The starting design was a 64-residue minibinder that lay with two helices against its target, a phospholipase C/D domain-containing protein from Companilactobacillus. All structures and binding outcomes described here were predicted, not measured.

Target sequence: MGSRIMHYSMAKVLADKHGYNQEFLLGSIAPDVNKNSKASKALTHFIHGKRNICPESFFEEYGPNLTQFQLGYYLHLLGDKLWLETVFKKYILNNKSYPKAELLEKYYADFTVLNHDLILRYSLSEPNLSFPIVTNVKEIEDTDLPLLVAEFKSDFTVVKNESLKVFNKNDIYQYINDGIKLFESKCF

Starting design: QPRPFRGRFRRPPPRHGRARLLRAEIRAVRRLLERYYKNNGNSNSFDFFMEFFISYLEEELEEE

Folding the sequences together gives this model.
Amino acid sequence: MGSRIMHYSMAKVLADKHGYNQEFLLGSIAPDVNKNSKASKALTHFIHGKRNICPESFFEEYGPNLTQFQLGYYLHLLGDKLWLETVFKKYILNNKSYPKAELLEKYYADFTVLNHDLILRYSLSEPNLSFPIVTNVKEIEDTDLPLLVAEFKSDFTVVKNESLKVFNKNDIYQYINDGIKLFESKCF
Amino acid sequence: QPRPFRGRFRRPPPRHGRARLLRAEIRAVRRLLERYYKNNGNSNSFDFFMEFFISYLEEELEEE
Repeated sequence: MGSRIMHYSMAKVLADKHGYNQEFLLGSIAPDVNKNSKASKALTHFIHGKRNICPESFFEEYGPNLTQFQLGYYLHLLGDKLWLETVFKKYILNNKSYPKAELLEKYYADFTVLNHDLILRYSLSEPNLSFPIVTNVKEIEDTDLPLLVAEFKSDFTVVKNESLKVFNKNDIYQYINDGIKLFESKCF
Repeated sequence: QPRPFRGRFRRPPPRHGRARLLRAEIRAVRRLLERYYKNNGNSNSFDFFMEFFISYLEEELEEE
């Protein structure tokens, strides 16, 4: 999956364009709140089978008239499915470099550099929310959201201006643009 | 692929060399994920990324 900052970048552009609110932005990172087990992450990401993320199942359960939080949640699922089909395939599945653990460490280090770049590029600001917030998504515990937001604020930590080790920035920009277009094609 | 044998499967079992390489890769990625959890407390999406990759490798191993 893309980073929380990548999802938030998509959400920021859509919110500015379509007048969505802070609950939309929160929804765009909410599926990542469930960090305790693989089964919990599968539930929050609407996974069918081994690795098939199904945004359609989310829309079938909660749509057609999604709340602001639910629209952001839907964006996140679309973004994760798109990531698996594009960036993950290009950089992980089709990459013949070995050993893979060393490659993944470089990818992880690159996320911090990319997050800093994206915060500047998309003029992202830390969330400013008053809790409690009712999600209306049964896969998410409403009481976990303050902890998620606190953790997400750490993603705004200033990072050294370093060169990327593995990722091409243009592929990440294209991914974000394609995620925005995909969301608009489904919702408009 | 079948494996001809007297007392063996017609379809040969997976090669030991590939299965050994896959197990070694899975172990290495799991160790990376464990170090990540210790340092970050399961707090971001990269652990999910690594779990998806482990799932892919485990499926490949099952086919061996």

On binder helix 1, Glu25, Val29, Leu32 and Tyr36 followed a helical stretch of the target from Lys100 to Tyr108, and Arg35 formed a salt bridge with target Glu105. A loop led into helix 2, which presented Phe46, Phe48, Phe49, Phe52, Phe53 and Tyr56 to a largely nonpolar target surface including Met1, Ile47, Phe88, Ile92 and Leu104. Around it, binder Asp47, Glu59 and Glu62 paired with target Lys41, Arg51 and Lys50, respectively.

The first mutant, S43T, was predicted to be neutral for binding. Ser43, in the binder's connecting loop, had no lasting target contact, and threonine only grazed target Tyr108, so the added methyl group apparently had little to engage. The starting design remained the parent sequence.

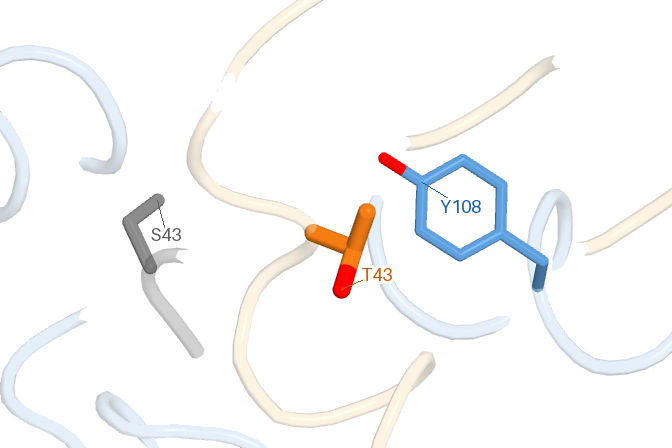
S43T beside target Tyr108, with the old binder overlaid on the new pose, the old side chain gray, the new one orange and the target blue. Each close-up shows one of several predicted models, with close polar atoms joined by dashes; the discussion ignores those that don't recur across predictions.

With F49D in place, predicted binding rose sharply. Phe49 on helix 2 had packed among target Phe88, Ile92, Leu104, Tyr107 and Phe111. Aspartate stayed against Phe88 and Tyr107 and formed hydrogen bonds with Tyr107 and the backbone of target Met1. This outwardly hydrophobic site thus held polar partners that a phenyl ring could not satisfy, which probably explained the gain. The mutant became the parent sequence.

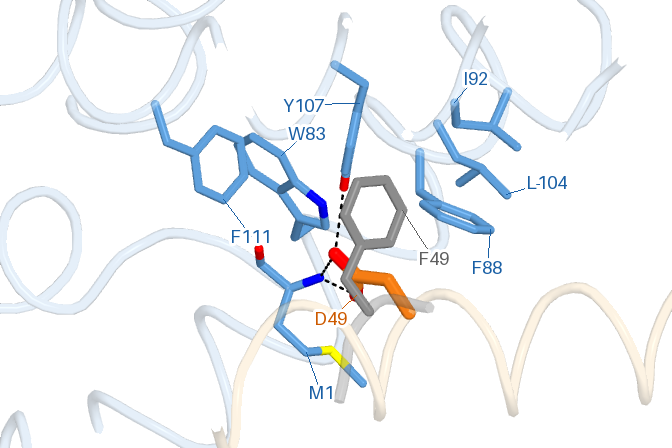
F49D among target Met1, Phe88, Ile92, Leu104, Tyr107 and Phe111.

Following R10F/N44Y, the modelled complex was much less stable. Both edits lay in binder loops. Arg10 had touched target Tyr98, whereas phenylalanine found no consistent partner. Asn44 had rested on target Asp32 and Lys41, while tyrosine bonded to Lys41 only through its backbone. New hydrogen bonds from binder Asn42 evidently did not compensate. Neither edit could be blamed alone, and both were dropped.

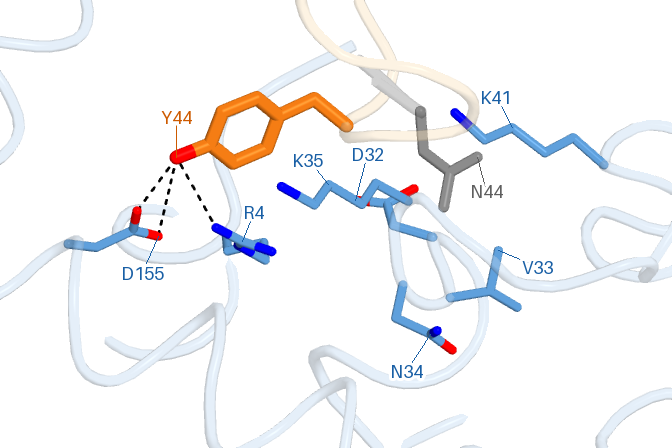
N44Y near target Arg4, Asp32, Asn34, Lys35 and Lys41.

Computed binding after R6E/N42S was much weaker, and the parent sequence was kept. Binder loop position 6 made no persistent contact as either arginine or glutamate. Asn42 had packed against target Asn34, while the shorter serine merely brushed Lys35 and Lys41. These modest differences did not explain so large a loss.

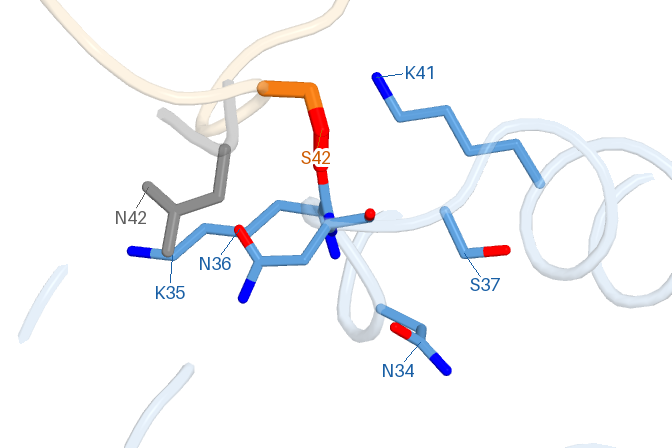
N42S near target Asn34, Lys35, Ser37 and Lys41.

The E25L/F53L mutant was predicted to be a worse binder and was discarded. On helix 1, Leu25 met target Ile92 and Lys100 but lacked the glutamate's hydrogen bond to the Lys100 backbone. On helix 2, Phe53 had spanned target Phe88, Ile92, Leu93, Lys100 and Leu104, of which leucine retained only Phe88. The pose shifted, and binder Ser55 loosened its hold on target Arg51. Either edit could have been responsible.

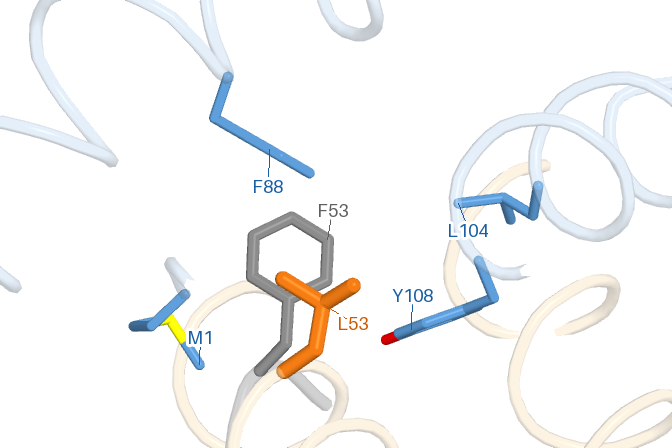
F53L with target Met1, Phe88, Leu104 and Tyr108, the old binder overlaid on the new pose.

F53V came out ahead in predicted binding and joined F49D in the parent sequence. Valine gave up target Ile92 and Leu93 but kept Phe88, Lys100 and Leu104. As the pose shifted, binder Val29, Leu32 and Phe48 reached target Lys100, Leu104 and Leu84, respectively, although some contacts elsewhere were lost. A compact side chain may have let both helices settle more favorably.

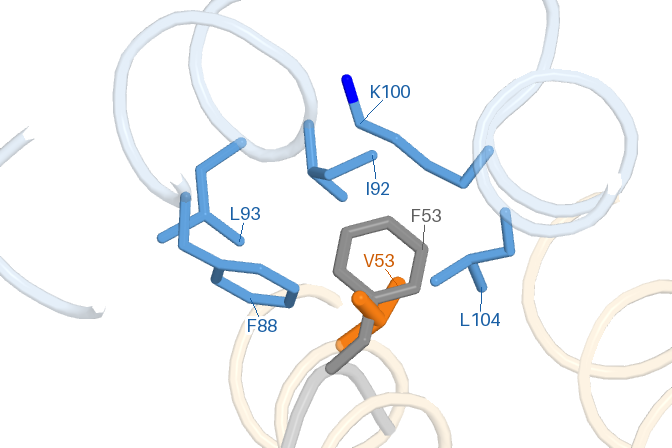
F53V among target Phe88, Ile92, Leu93, Lys100 and Leu104.

With D47Y/D49L in place, predicted binding fell. Tyr47 replaced a salt bridge to target Lys41 with simple packing. Leu49 lay against target Phe88, Leu104 and Tyr107 but could not reproduce the aspartate's hydrogen bonds to the Met1 backbone, Tyr107 and Tyr108. The result fitted a preference for aspartate at position 49, although the two helix 2 edits were not separated. Both aspartates were retained.

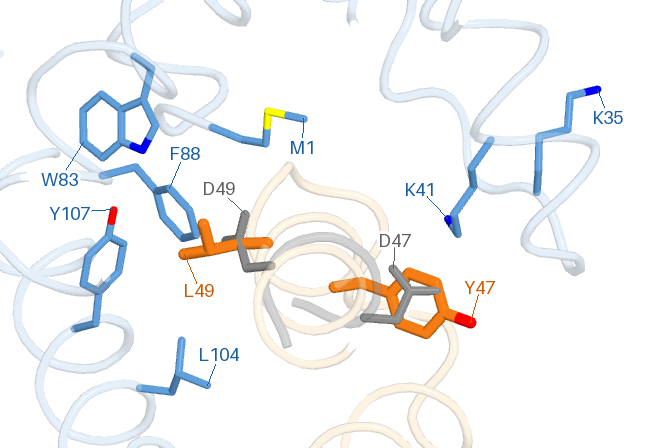
D47Y/D49L with target Met1, Lys41, Phe88, Leu104 and Tyr107.

Following L32W, the complex was predicted to be far less stable, and the edit was rejected. Leu32 on helix 1 had fitted against target Ala101, Leu104 and Glu105, whereas tryptophan reached only Ala101. Binder Val29 also lost target Leu104, and the bridge from binder Arg35 to Glu105 broke. The indole was probably too bulky for these closely apposed helices.

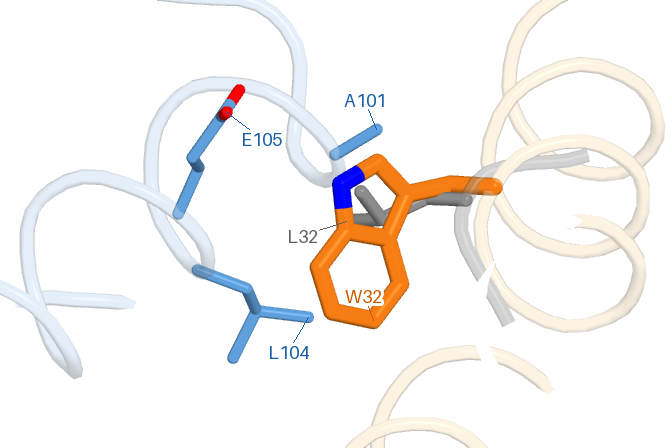
L32W facing target Ala101, Leu104 and Glu105.

Modelled binding after E59D was about the same, leaving the parent sequence unchanged. Glu59, toward the end of helix 2, had formed a salt bridge with target Arg51, and aspartate paired with both Lys50 and Arg51. The extra pairing brought no clear benefit, perhaps because water competes for charges at the rim of an interface.

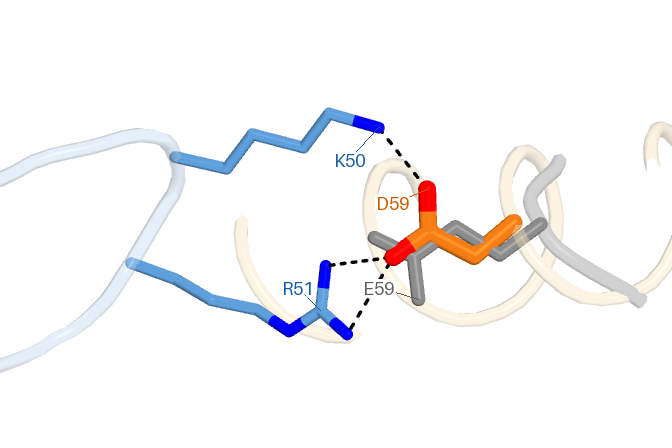
E59D beside target Lys50 and Arg51.

E59L was also predicted to be a neutral change and was not adopted. Leucine removed the salt bridge and scarcely reached target Arg51, while binder Asp49 and Ser55 lost hydrogen bonds to target Tyr107 and Arg51, respectively. Together with E59D, this suggested that the charge at position 59 contributed little.

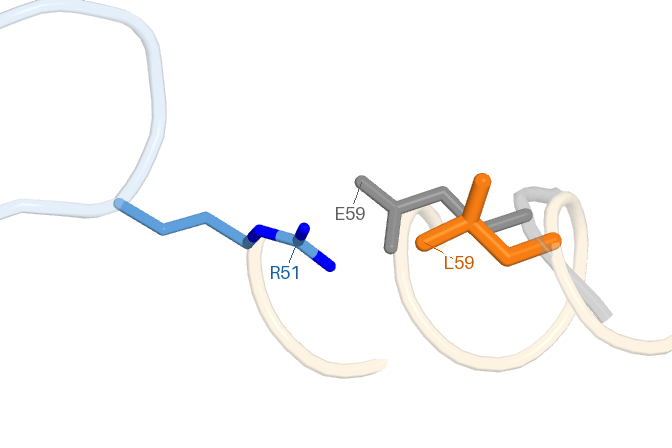
E59L beside target Arg51.

M50A/S55M lost ground in predicted binding and was set aside. On helix 2, Met50 had leaned on target Tyr108, whereas alanine made only glancing contact with Leu104. Met55 packed against target Lys50 and Arg51 in place of the serine's hydrogen bond to Arg51. Binder Val29 and Leu32 both came off target Leu104, so looser helix 1 packing may have contributed, but neither edit was tested alone.

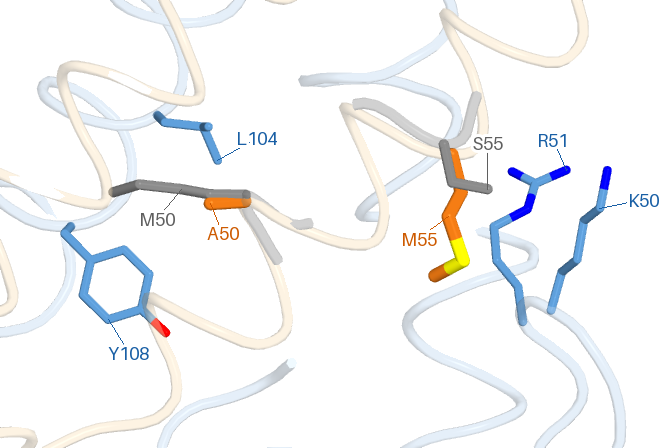
M50A/S55M with target Lys50, Arg51, Leu104 and Tyr108.

With E25Q/F48L in place, computed binding rose, and both edits entered the parent sequence. Gln25 preserved the hydrogen bond to the backbone of target Lys100. Leu48 kept target Met1 and Ile47 and exchanged Ile53 and Leu84 for Lys41 and His45. In the binder loop, Asn42 gained hydrogen bonds to the backbone of target Lys35, Ser37 and Ala39. Better seating of this loop may have outweighed lost contacts with target Tyr108, although the gain could not be assigned to either edit.

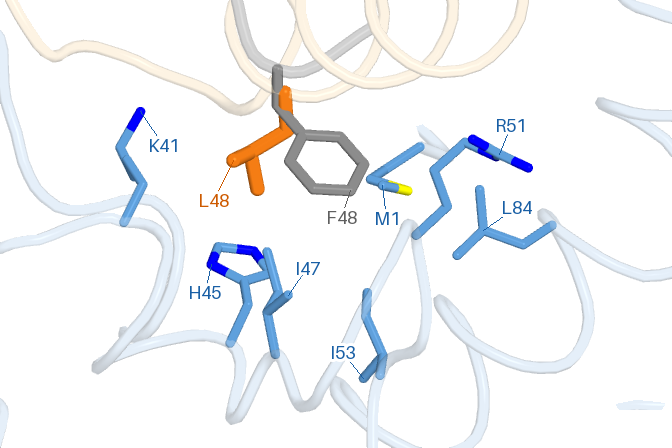
F48L among target Met1, Lys41, His45, Ile47, Ile53 and Leu84.

Following R3T, the modelled complex was about equally stable. Neither side chain engaged the target from this position in the binder's N-terminal loop, which was consistent with the outcome, although binder Leu32 lost touch with target Leu104. The edit was not carried forward.

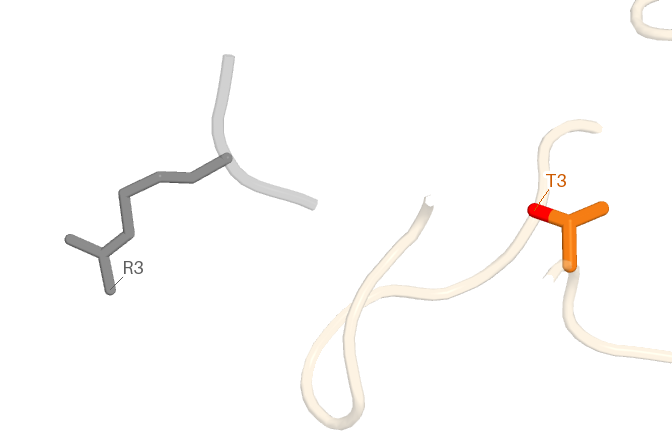
R3T with the old binder overlaid on the new pose and no target residue near enough to draw.

Predicted binding after S45M was weaker, so the serine was kept. Ser45, just before helix 2, had sat against target Met1, while methionine reached Ser3 and Phe111 instead. The neighboring binder residue Asn44 lost its hydrogen bonds to target Arg4 and the Asp32 backbone, suggesting that the longer side chain had displaced the loop.

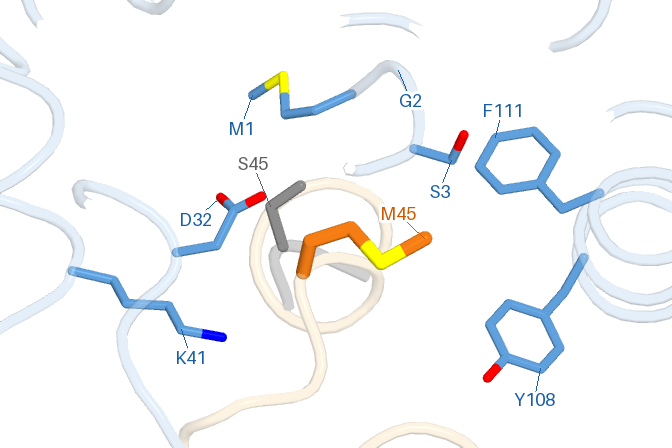
S45M near target Met1, Ser3, Asp32 and Phe111.

The L48E mutant was predicted to be a far worse binder and was dropped. Glutamate retained target Met1 and Lys41 and formed a hydrogen bond with His45, but it lost Ile47 and brought its negative charge close to target Asp32. Binder Asn42 also lost its bonds to the backbone of target Lys35, Ser37 and Ala39. Charge repulsion and poorer nonpolar packing were the likely causes.

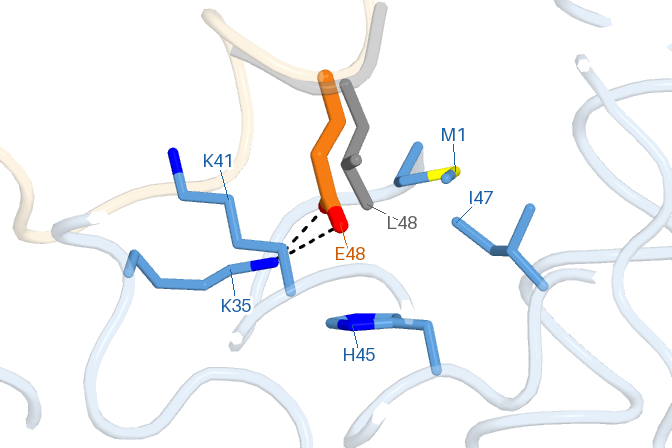
L48E among target Met1, Lys35, Lys41, His45 and Ile47.

F46T was neutral for predicted binding, and the parent sequence stood. At the start of helix 2, Phe46 had covered target Leu104, Tyr107 and Tyr108, while threonine touched only Tyr108. Binder Asp49 switched its hydrogen bond and packing from Tyr107 to Tyr108, a rearrangement that may have offset the loss of the ring.

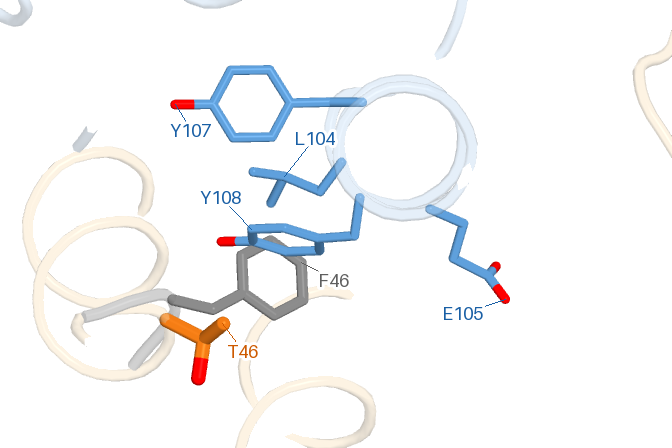
F46T facing target Leu104, Glu105, Tyr107 and Tyr108.

With L32I in place, modelled binding fell, and leucine was retained. Isoleucine kept target Ala101 and Glu105 but missed Leu104. Binder Tyr36 also left target Tyr108, and binder Asn42 lost hydrogen bonds to target Lys35 and Ser37. Because the two side chains are isomers, the loss pointed to shape, with branching next to the backbone probably fitting this helix contact less well.

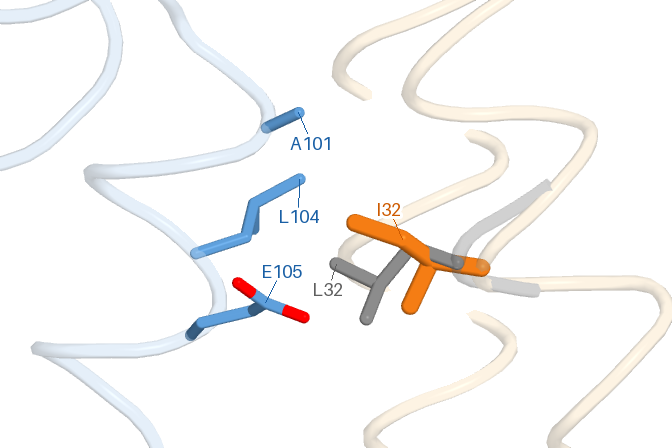
L32I facing target Ala101, Leu104 and Glu105.

The best design overall carried E25Q/F48L/F49D/F53V. It was predicted to bind far better than the starting design, and its interface was modelled with confidence.

Final design: QPRPFRGRFRRPPPRHGRARLLRAQIRAVRRLLERYYKNNGNSNSFDLDMEFVISYLEEELEEE

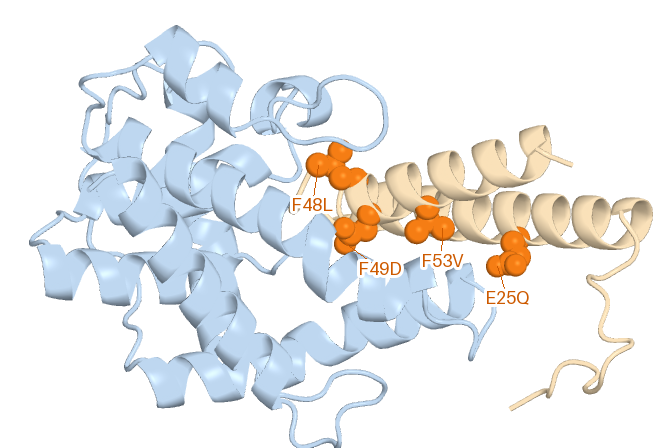
The final complex, with the target pale blue, the binder pale orange and the side chains changed by E25Q/F48L/F49D/F53V as orange spheres.

Taken together, the predictions favored a polar anchor within a nonpolar face on binder helix 2. Asp49, bonded to the target's Met1 backbone and a nearby tyrosine, gave the clearest gain. Around it, valine was preferred to phenylalanine at position 53, and leucine suited position 48, although its advantage over phenylalanine was seen only together with E25Q. Binder Phe52 and Tyr56 supplied further packing but were never varied, and Asp47 paired with target Lys41.

On helix 1, the predictions favored leucine at position 32, against target Ala101, Leu104 and Glu105, and were consistent with a polar residue at position 25 that could bond to the target's Lys100 backbone. In the connecting loop, the best design kept the small polar residues Asn42, Asn44 and Ser45. Binder positions 3, 43, 46 and 59 tolerated the edits tried. The changes to avoid, according to the models, were a bulky or beta-branched residue at 32, a long side chain at 45, a negative charge at 48 near target Asp32, and a hydrophobic residue in place of Asp49.